Sequence changes in a three-helix binding face against 8-oxo-dGTP diphosphatase

The target is 8-oxo-dGTP diphosphatase from Verrucomicrobiota, an enzyme of the family that clears oxidized nucleotides from the cell's nucleotide pool. The structures and binding outcomes described here are all computed, and none of them is an experimental measurement.

Target sequence: MSSSLPPVDVVCAVIRRGDLILLAKRPPGKRLAGMWEFPGGKVDPGETPDQALHREIMEELGCELTILQAGPAALHEYEWGSIRLFPFLCELKSESSEPCPHEHSELIWVFQKKLSRPDMAPADEPVIRWVATLA

Starting design: SLFFREEEIMKNMNPQQKKQFRLRLKYLKEKVKKYRKLAKSMSPEEKRRMKKRIRRQFKILRKFVKKHSPGADELMNEPEKQLEEALEDQ

Structure prediction before any mutation:
Amino acid sequence: MSSSLPPVDVVCAVIRRGDLILLAKRPPGKRLAGMWEFPGGKVDPGETPDQALHREIMEELGCELTILQAGPAALHEYEWGSIRLFPFLCELKSESSEPCPHEHSELIWVFQKKLSRPDMAPADEPVIRWVATLA
Amino acid sequence: SLFFREEEIMKNMNPQQKKQFRLRLKYLKEKVKKYRKLAKSMSPEEKRRMKKRIRRQFKILRKFVKKHSPGADELMNEPEKQLEEALEDQ
């Protein structure tokens, strides 16, 4: 049996600029270190997912987003517990600072059509598939 | 409550770095204000979590200053003292 605990709610931002999507490399000393992910984090008690998204992106990247569209939530089971990932298609606000990797080891902009990569965090795989359906 | 000598701290930053500093500073101040308003209604666990997060945001800001305005790191000492005072339980 999987863990008896409920899944942890996690949000992530698919930050798009033109044909490019922002990916962030997980820092050393964390689970899945060195893998790429869509930036995001856990929803705090009393937050809505979109509030958590804005908070996490400000804290990790120092930038401001407009949320364009919510994607489908996906459950992912890790050995240490399960998460329910809520993805959002976003763009940077016109007045926003550029994303800065305050918490990640690296940021890259990749073409939307090249998101299928072997070095992506496993929980992000359904998000990659969702993004492939977008115009 | 928190006072930063902002112009002196940002002296050697380029415009994009100044924008990052101001944005994170505003965010930090908002979080401290929220903590001070709501701390009495928080559980000990909620207080510890929020204080840890606020301290993390200050550390990120100080690291940013040290990297982009190397002569200004010492100007962060008094704001750090004020931060810890603002986070003290009464």

The starting design is a 90-residue helical minibinder that meets the target mainly through its second and third helices. The surface it covers combines a short helical stretch of the target (Arg55 to Leu61) with neighbouring loops, and it is rich in acidic residues: Asp44, Glu59, Glu64, Glu95, Glu98 and Glu103. On binder helix 2, Lys19, Gln20 and Arg24 hydrogen-bond to the target backbone, Leu23 rests on target Met58 and Glu64, and Tyr27 both contacts Met58 and hydrogen-bonds to Glu59. On binder helix 3, Arg53 forms salt bridges with target Asp44 and Glu59 although it lies near the like-charged Arg55, Arg56 pairs with Glu103, and Gln57 contacts Glu59. Ile60 and Phe64 both lie against target His102. This design is the first parent sequence.

The first design carries Q16H, L23Y and F64W. Benchmarked against the parent sequence, it is predicted to rank far lower for binding, and the parent is kept. In the parent, binder Gln16 only grazes target Ser97 and Glu98, Leu23 sits against Met58 and Glu64, and Phe64 lies on His102. The model finds no reliable placement for the variant, so its new contacts cannot be read. Both L23Y and F64W add bulk at contact positions, which may be hard to accommodate, but the three mutations cannot be separated.

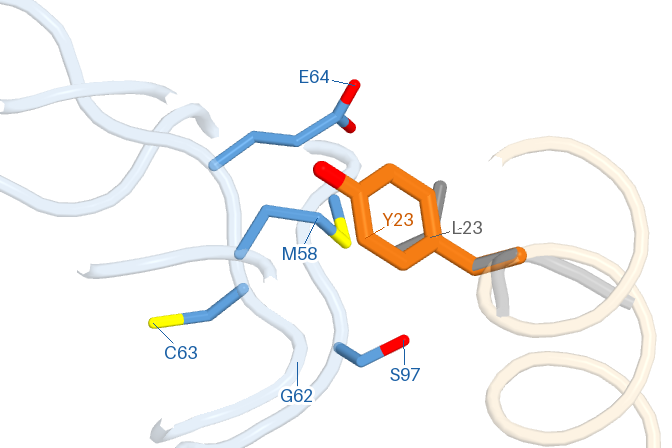
L23Y laid onto the earlier design's pose, with the old side chain in gray, the new one in orange and target residues Met58, Gly62, Cys63, Glu64 and Ser97 in blue. These views use one predicted model apiece and draw its polar contacts as dashes; the text counts only contacts that most of the models share.

The second design combines R24L, R53Q and I60R. If it is tested, it should come out well behind the parent sequence, according to the prediction, and it is not carried forward. Binder Arg24 hydrogen-bonds to the backbone of target Met58 and Glu59 and to His102, while Arg53 forms salt bridges with Asp44 and Glu59. Ile60 is an apolar contact for His102. No dependable pose is predicted for the variant. Removing two positive charges that face an acidic surface is a plausible part of the loss, though the share of each mutation is unknown.

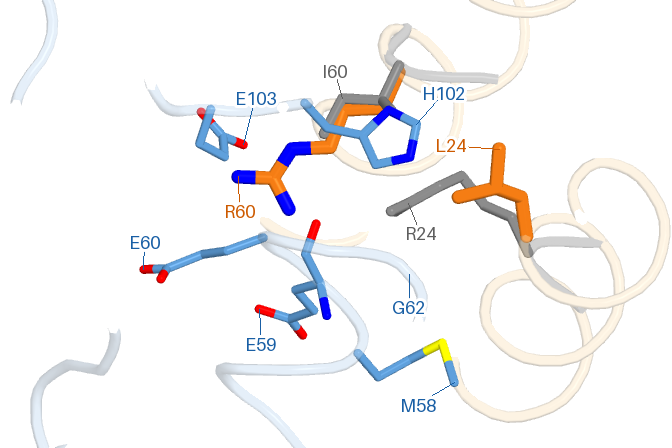
I60R and R24L laid onto the earlier design's pose, near target residues Met58, Glu59, Glu60, Gly62, His102 and Glu103.

The third design carries S1G and L23M. After these mutations, the binder is predicted to show a gain in affinity over the parent sequence, and it becomes the new parent. Residue 1 lies in a loop with no steady target contact before or after. At position 23 on helix 2, leucine touches target Met58 and Glu64, whereas methionine touches these and also Cys63, Ser96 and Ser97. Binder Gln20 gives up its own contact with Ser97. The longer, flexible methionine probably covers more of this mixed surface, although S1G was not tested apart from it.

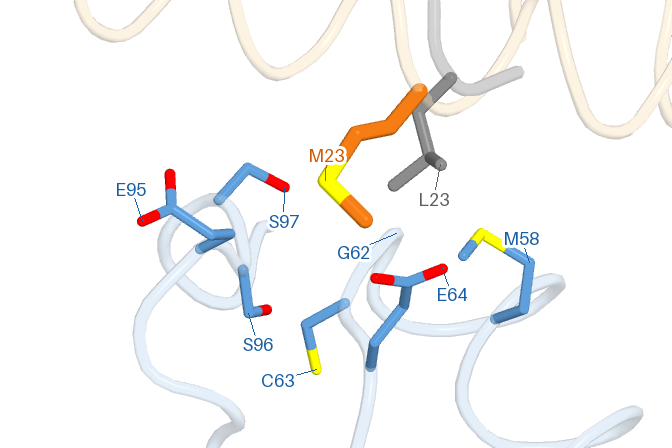
L23M beside target residues Met58, Gly62, Cys63, Glu64, Glu95, Ser96 and Ser97.

The next design has the single mutation K19T. Benchmarked against the parent sequence, it is predicted to rank lower for binding, and the parent stays in place. Binder Lys19, on helix 2, hydrogen-bonds to the backbone of target Glu95 and Ser96 and rests against Ser97. Threonine keeps only the Ser97 contact, while Gln20 gains a contact with His102. The likely reason is that the shorter, uncharged side chain loses both the hydrogen bonds and a positive charge near Glu95.

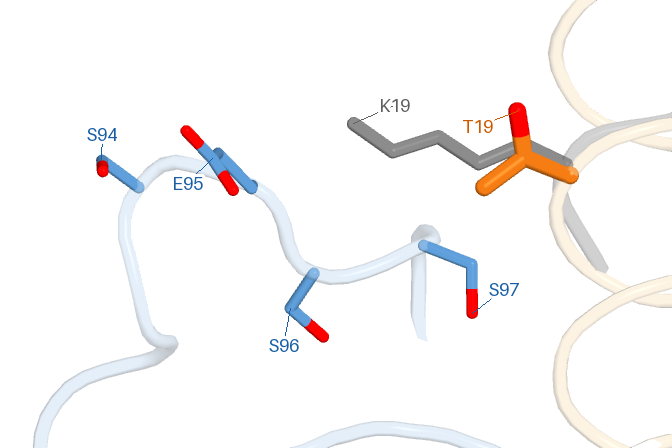
K19T beside target residues Ser94, Glu95, Ser96 and Ser97.

F64M is then tried alone. If it is tested, it should come out ahead of the parent sequence by the model's estimate, and it is carried forward. Position 64 is on helix 3, and both phenylalanine and methionine lie against target His102. Elsewhere the changes are mixed: binder Arg49 gains a salt bridge with Asp44, while Arg24 loses a hydrogen bond to the Met58 backbone and Arg53 loses its salt bridge with Glu59. Methionine clearly suffices as an apolar partner for His102, but the contacts do not settle why it is favored over phenylalanine.

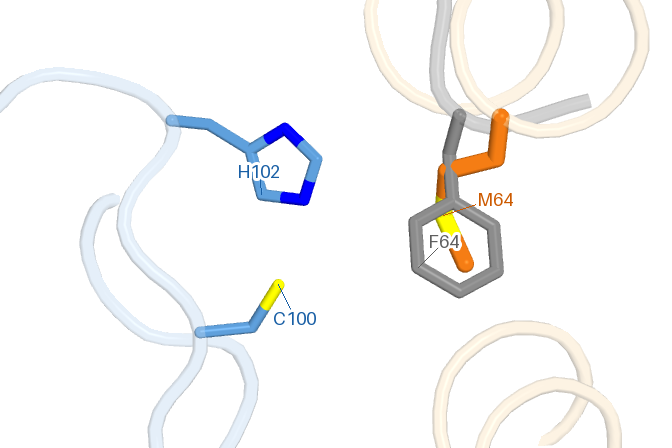
F64M beside target residues Cys100 and His102.

The following design changes three helix 2 positions at once: K19D, R24K and Y27R. After these mutations, the binder is predicted to show a large loss in affinity relative to the parent sequence, which is retained. In the parent, Lys19 bonds to the backbone of target Glu95 and Ser96, Arg24 bonds to the backbone of Glu59 and touches Gly62 and His102, and Tyr27 contacts Met58 and Glu59 with a hydrogen bond to the latter. The variant has no trustworthy pose. K19D would bring a negative charge close to Glu95, a probable source of repulsion, but the other two mutations may matter as much.

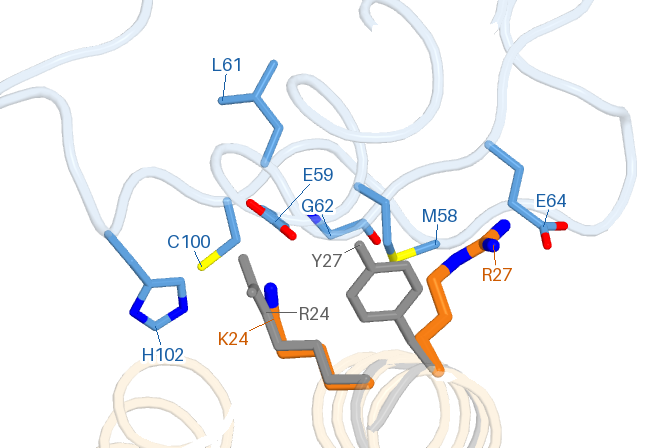
R24K and Y27R laid onto the earlier design's pose, near target residues Met58, Glu59, Leu61, Gly62, Glu64, Cys100 and His102.

Another triple design carries K19S, R24M and R56N. Benchmarked against the parent sequence, it is predicted to rank far lower for binding, so the parent is unchanged. Lys19 and Arg24 have the backbone hydrogen bonds already described, and Arg56, on binder helix 3, forms a salt bridge with target Glu103. Again the model gives no reliable pose. All three mutations replace a positive side chain with a neutral one, and that combined loss of charge against an acidic surface fits the outcome without showing which position counts most.

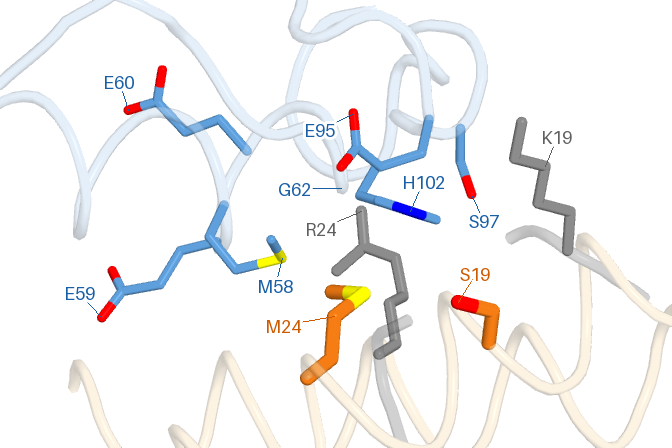
R24M and K19S near target residues Met58, Glu59, Glu60, Gly62, Glu95, Ser97 and His102.

R48E reverses a charge on helix 3. If it is tested, it should come out roughly level with the parent sequence, on the model's prediction, and it is not adopted. Neither the arginine nor the glutamate has a steady contact with the target. Even a full charge reversal appears to matter little here, presumably because the side chain does not take part in the interface.

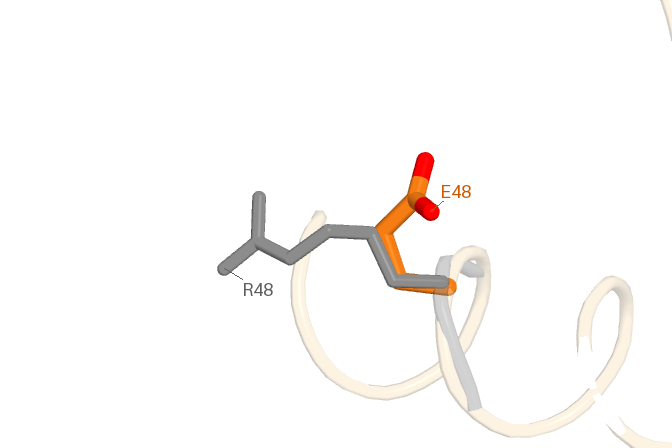
R48E, with no target residue close enough to be drawn.

E74P places a proline on helix 4. After this mutation, the binder is predicted to show near parity in affinity with the parent sequence, which remains the reference. Position 74 has no steady target contact in either form. Binder Arg53 regains a salt bridge with target Glu59, yet the predicted ranking hardly moves. Proline often disturbs helices, but no cost to binding is predicted at this site.

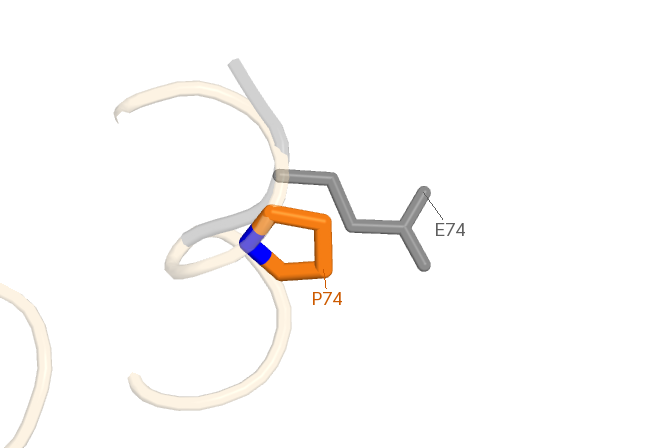
E74P, with no target residue close enough to be drawn.

The next design pairs K59R with E74P. Benchmarked against the parent sequence, it is predicted to rank about equally for binding, and it is not carried forward. Binder position 59 is on helix 3 but, like position 74, makes no steady contact with the target. K59R also preserves the positive charge, so a small effect is unsurprising.

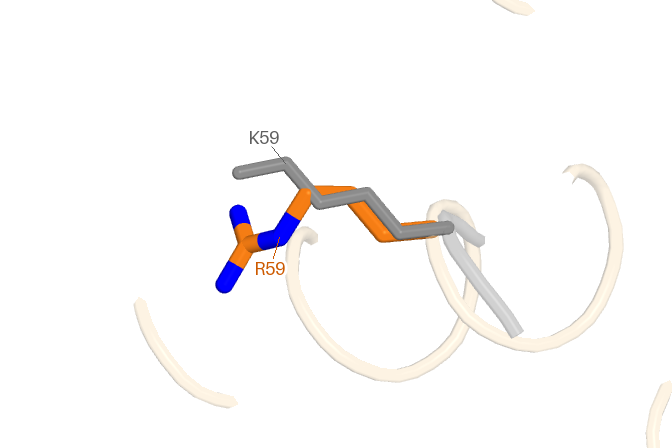
K59R, with no target residue close enough to be drawn.

R56K is then combined with E74P. If this design is tested, it should come out about level with the parent sequence, as the model sees it, and the parent is kept. On helix 3, Lys56 keeps the salt bridge that Arg56 makes with target Glu103 and also rests against that residue. Binder Arg24 gains a hydrogen bond to the Cys100 backbone, while Met64 loses its contact with His102. Lysine and arginine both supply the positive charge that Glu103 can pair with, which may be why the exchange is tolerated.

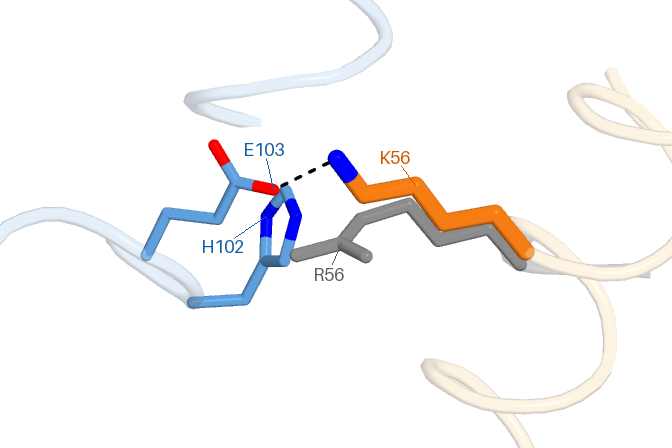
R56K beside target residues His102 and Glu103.

Y27F removes a single hydroxyl group from helix 2. After this mutation, the binder is predicted to show a large loss in affinity relative to the parent sequence, which stays as it was. Phenylalanine still lies against target Met58 and Glu59, but the hydrogen bond to Glu59 is gone. Gln20 also loses a contact with Cys100, and Arg24 one with Gly62. Since the aromatic ring and its contacts remain, the missing polar interaction with Glu59 is the likeliest cause.

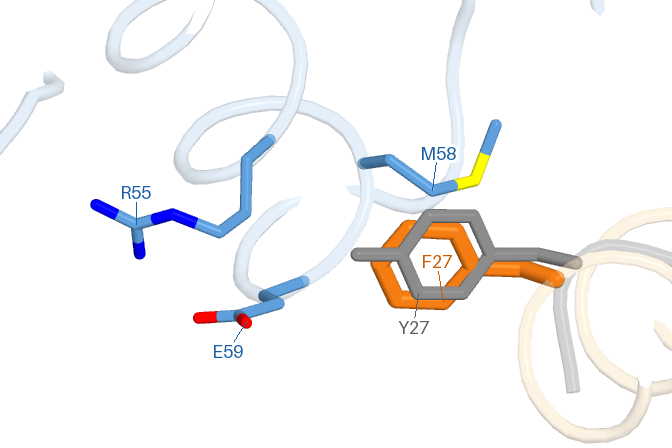
Y27F beside target residues Arg55, Met58 and Glu59.

The next design carries K31Q, E46K and R56K. Benchmarked against the parent sequence, it is predicted to rank higher for binding, and it becomes the new parent. Binder positions 31 (helix 2) and 46 (helix 3) have no steady target contact before or after. Lys56 again holds its salt bridge with target Glu103 and rests against it, and Arg24 again gains a hydrogen bond to the Cys100 backbone. The same contacts appeared when R56K was paired with E74P, without a clear gain, so they do not explain this improvement. No single mutation can be credited.

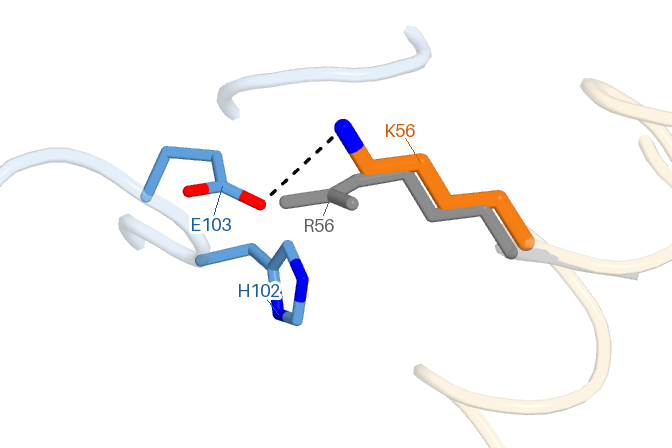
R56K beside target residues His102 and Glu103.

Q57A shortens a helix 3 side chain. If it is tested, it should come out behind the parent sequence, the model predicts, and it is not adopted. Gln57 touches target Glu59, and alanine makes no steady contact. Three interactions appear elsewhere: Arg24 with the Met58 backbone, Arg49 with Pro45, and Arg53 with Glu59. These evidently do not compensate in the prediction, perhaps because alanine is too small and apolar to replace glutamine beside Glu59.

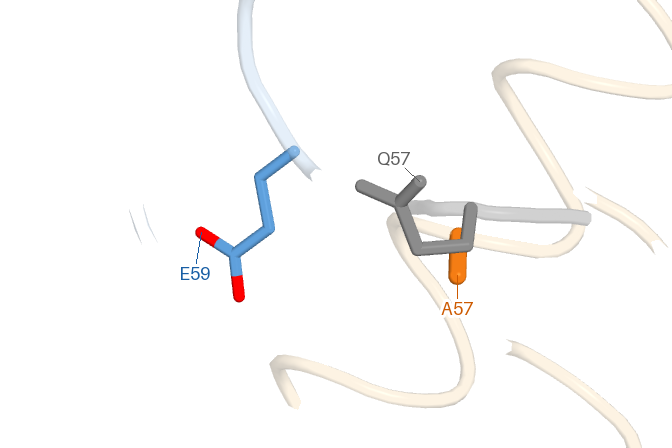
Q57A beside target residue Glu59.

A double design follows with Q20L and I60H. After these mutations, the binder is predicted to show a large loss in affinity relative to the parent sequence, which is kept. The side chain of Gln20, on helix 2, hydrogen-bonds to the backbone of target Gly62 and Glu98. Leucine still touches Gly62, Ser97 and Cys100, and the binder's backbone at this position bonds to Ser97, but the side-chain bonds are lost. On helix 3, His60 keeps the contact with His102 and adds a hydrogen bond to Glu103. Met23 and Arg24 also lose contacts. An apolar leucine cannot replace glutamine's polar interactions, a likely factor, though I60H may contribute too.

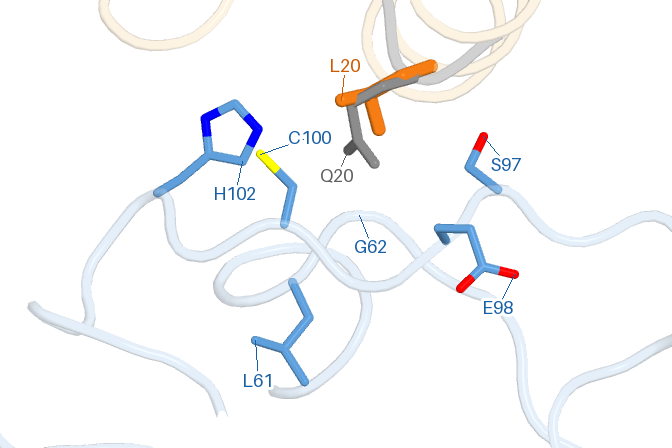
Q20L beside target residues Leu61, Gly62, Ser97, Glu98, Cys100 and His102.

I60Q tests position 60 by itself. Benchmarked against the parent sequence, it is predicted to rank far lower for binding, and it is set aside. Glutamine still touches target His102 and gains a hydrogen bond to Glu103. Arg24 also gains a hydrogen bond and contact with His102, while Arg49 loses a contact with Asp44. On contacts alone this looks like a fair exchange, so the size of the loss is not fully explained. One possibility is that replacing an apolar side chain with a polar one costs more than the new hydrogen bonds return.

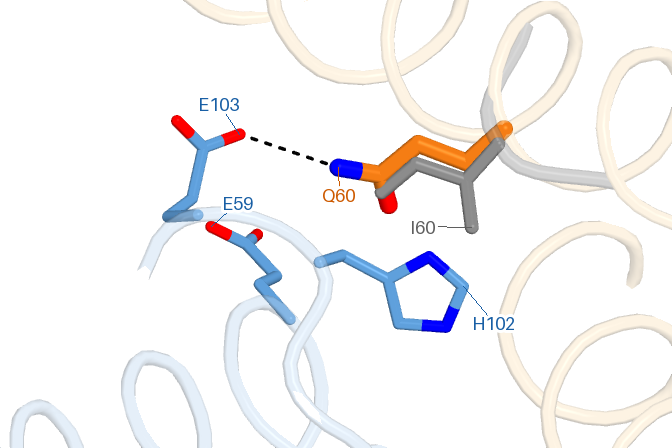
I60Q beside target residues Glu59, His102 and Glu103.

The last design combines K19Q, Y27F and I60W. If it is tested, it should come out far behind the parent sequence, by the model's reckoning, and the parent stands. Gln19 keeps a hydrogen bond to the target backbone, now at Glu95 rather than Ser96, and still touches Ser97. Trp60 contacts His102 and hydrogen-bonds to it. Phe27 touches Arg55, Met58 and Glu59 but again lacks the hydrogen bond to Glu59. Y27F alone was predicted to be very costly in an earlier parent, so it probably contributes here, while the effects of K19Q and I60W remain unresolved.

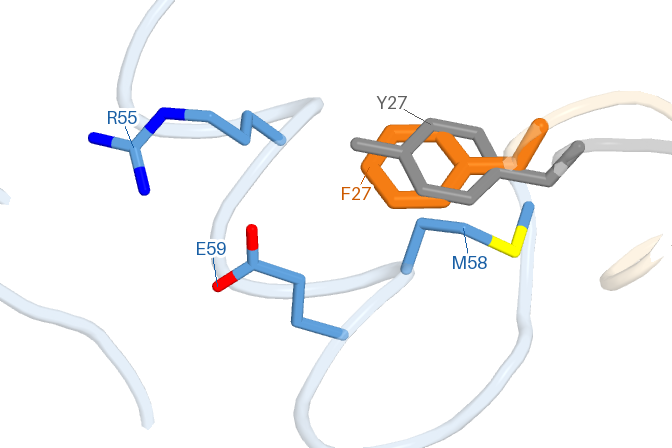
Y27F beside target residues Arg55, Met58 and Glu59.

The best design overall is therefore the parent sequence that carries S1G, L23M, K31Q, E46K, R56K and F64M. It is predicted to bind far better than the starting design, and its modelled interface is confident.

Final design: GLFFREEEIMKNMNPQQKKQFRMRLKYLKEQVKKYRKLAKSMSPEKKRRMKKRIRKQFKILRKMVKKHSPGADELMNEPEKQLEEALEDQ

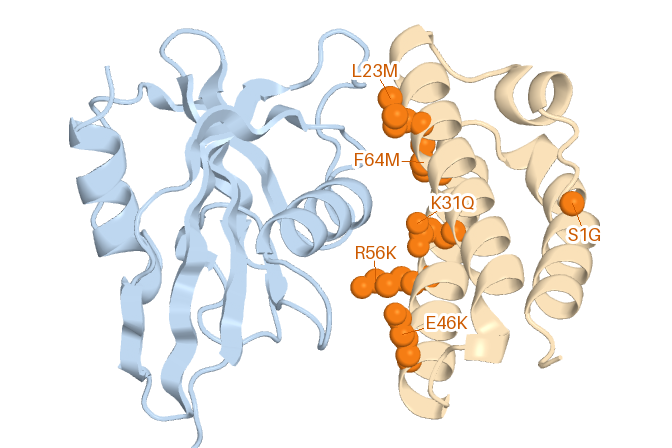
The whole final complex, with the target in pale blue, the binder in pale orange and the side chains that differ from the starting design as orange spheres.

Taken together, the predictions favor a binder that offers this acidic surface both positive and polar side chains, with a few apolar contacts between them. Tyrosine is strongly favored at position 27, where it combines contact with target Met58 and a hydrogen bond to Glu59; phenylalanine does not replace it. Lysine is favored at 19 over threonine, since it reaches the backbone near Glu95 and Ser96. Glutamine is favored at 57 over alanine, beside Glu59. Isoleucine is favored at 60, against His102, and glutamine there is predicted to be costly even with a new hydrogen bond.

Methionine suits positions 23 and 64, although the gain at 23 came together with S1G. A positive side chain suits 56, facing Glu103, and lysine and arginine both make that salt bridge. Glutamine at 20 and arginine at 24 and 53 make polar or charged interactions worth keeping, but their replacements were tried only in combinations, so their individual importance is less certain. Positions 48, 59 and 74 lie away from the interface and appear tolerant of the mutations tried. The main things to avoid are losing positive charge near the target's glutamates, placing negative charge there, and giving up a side-chain hydrogen bond merely to preserve shape.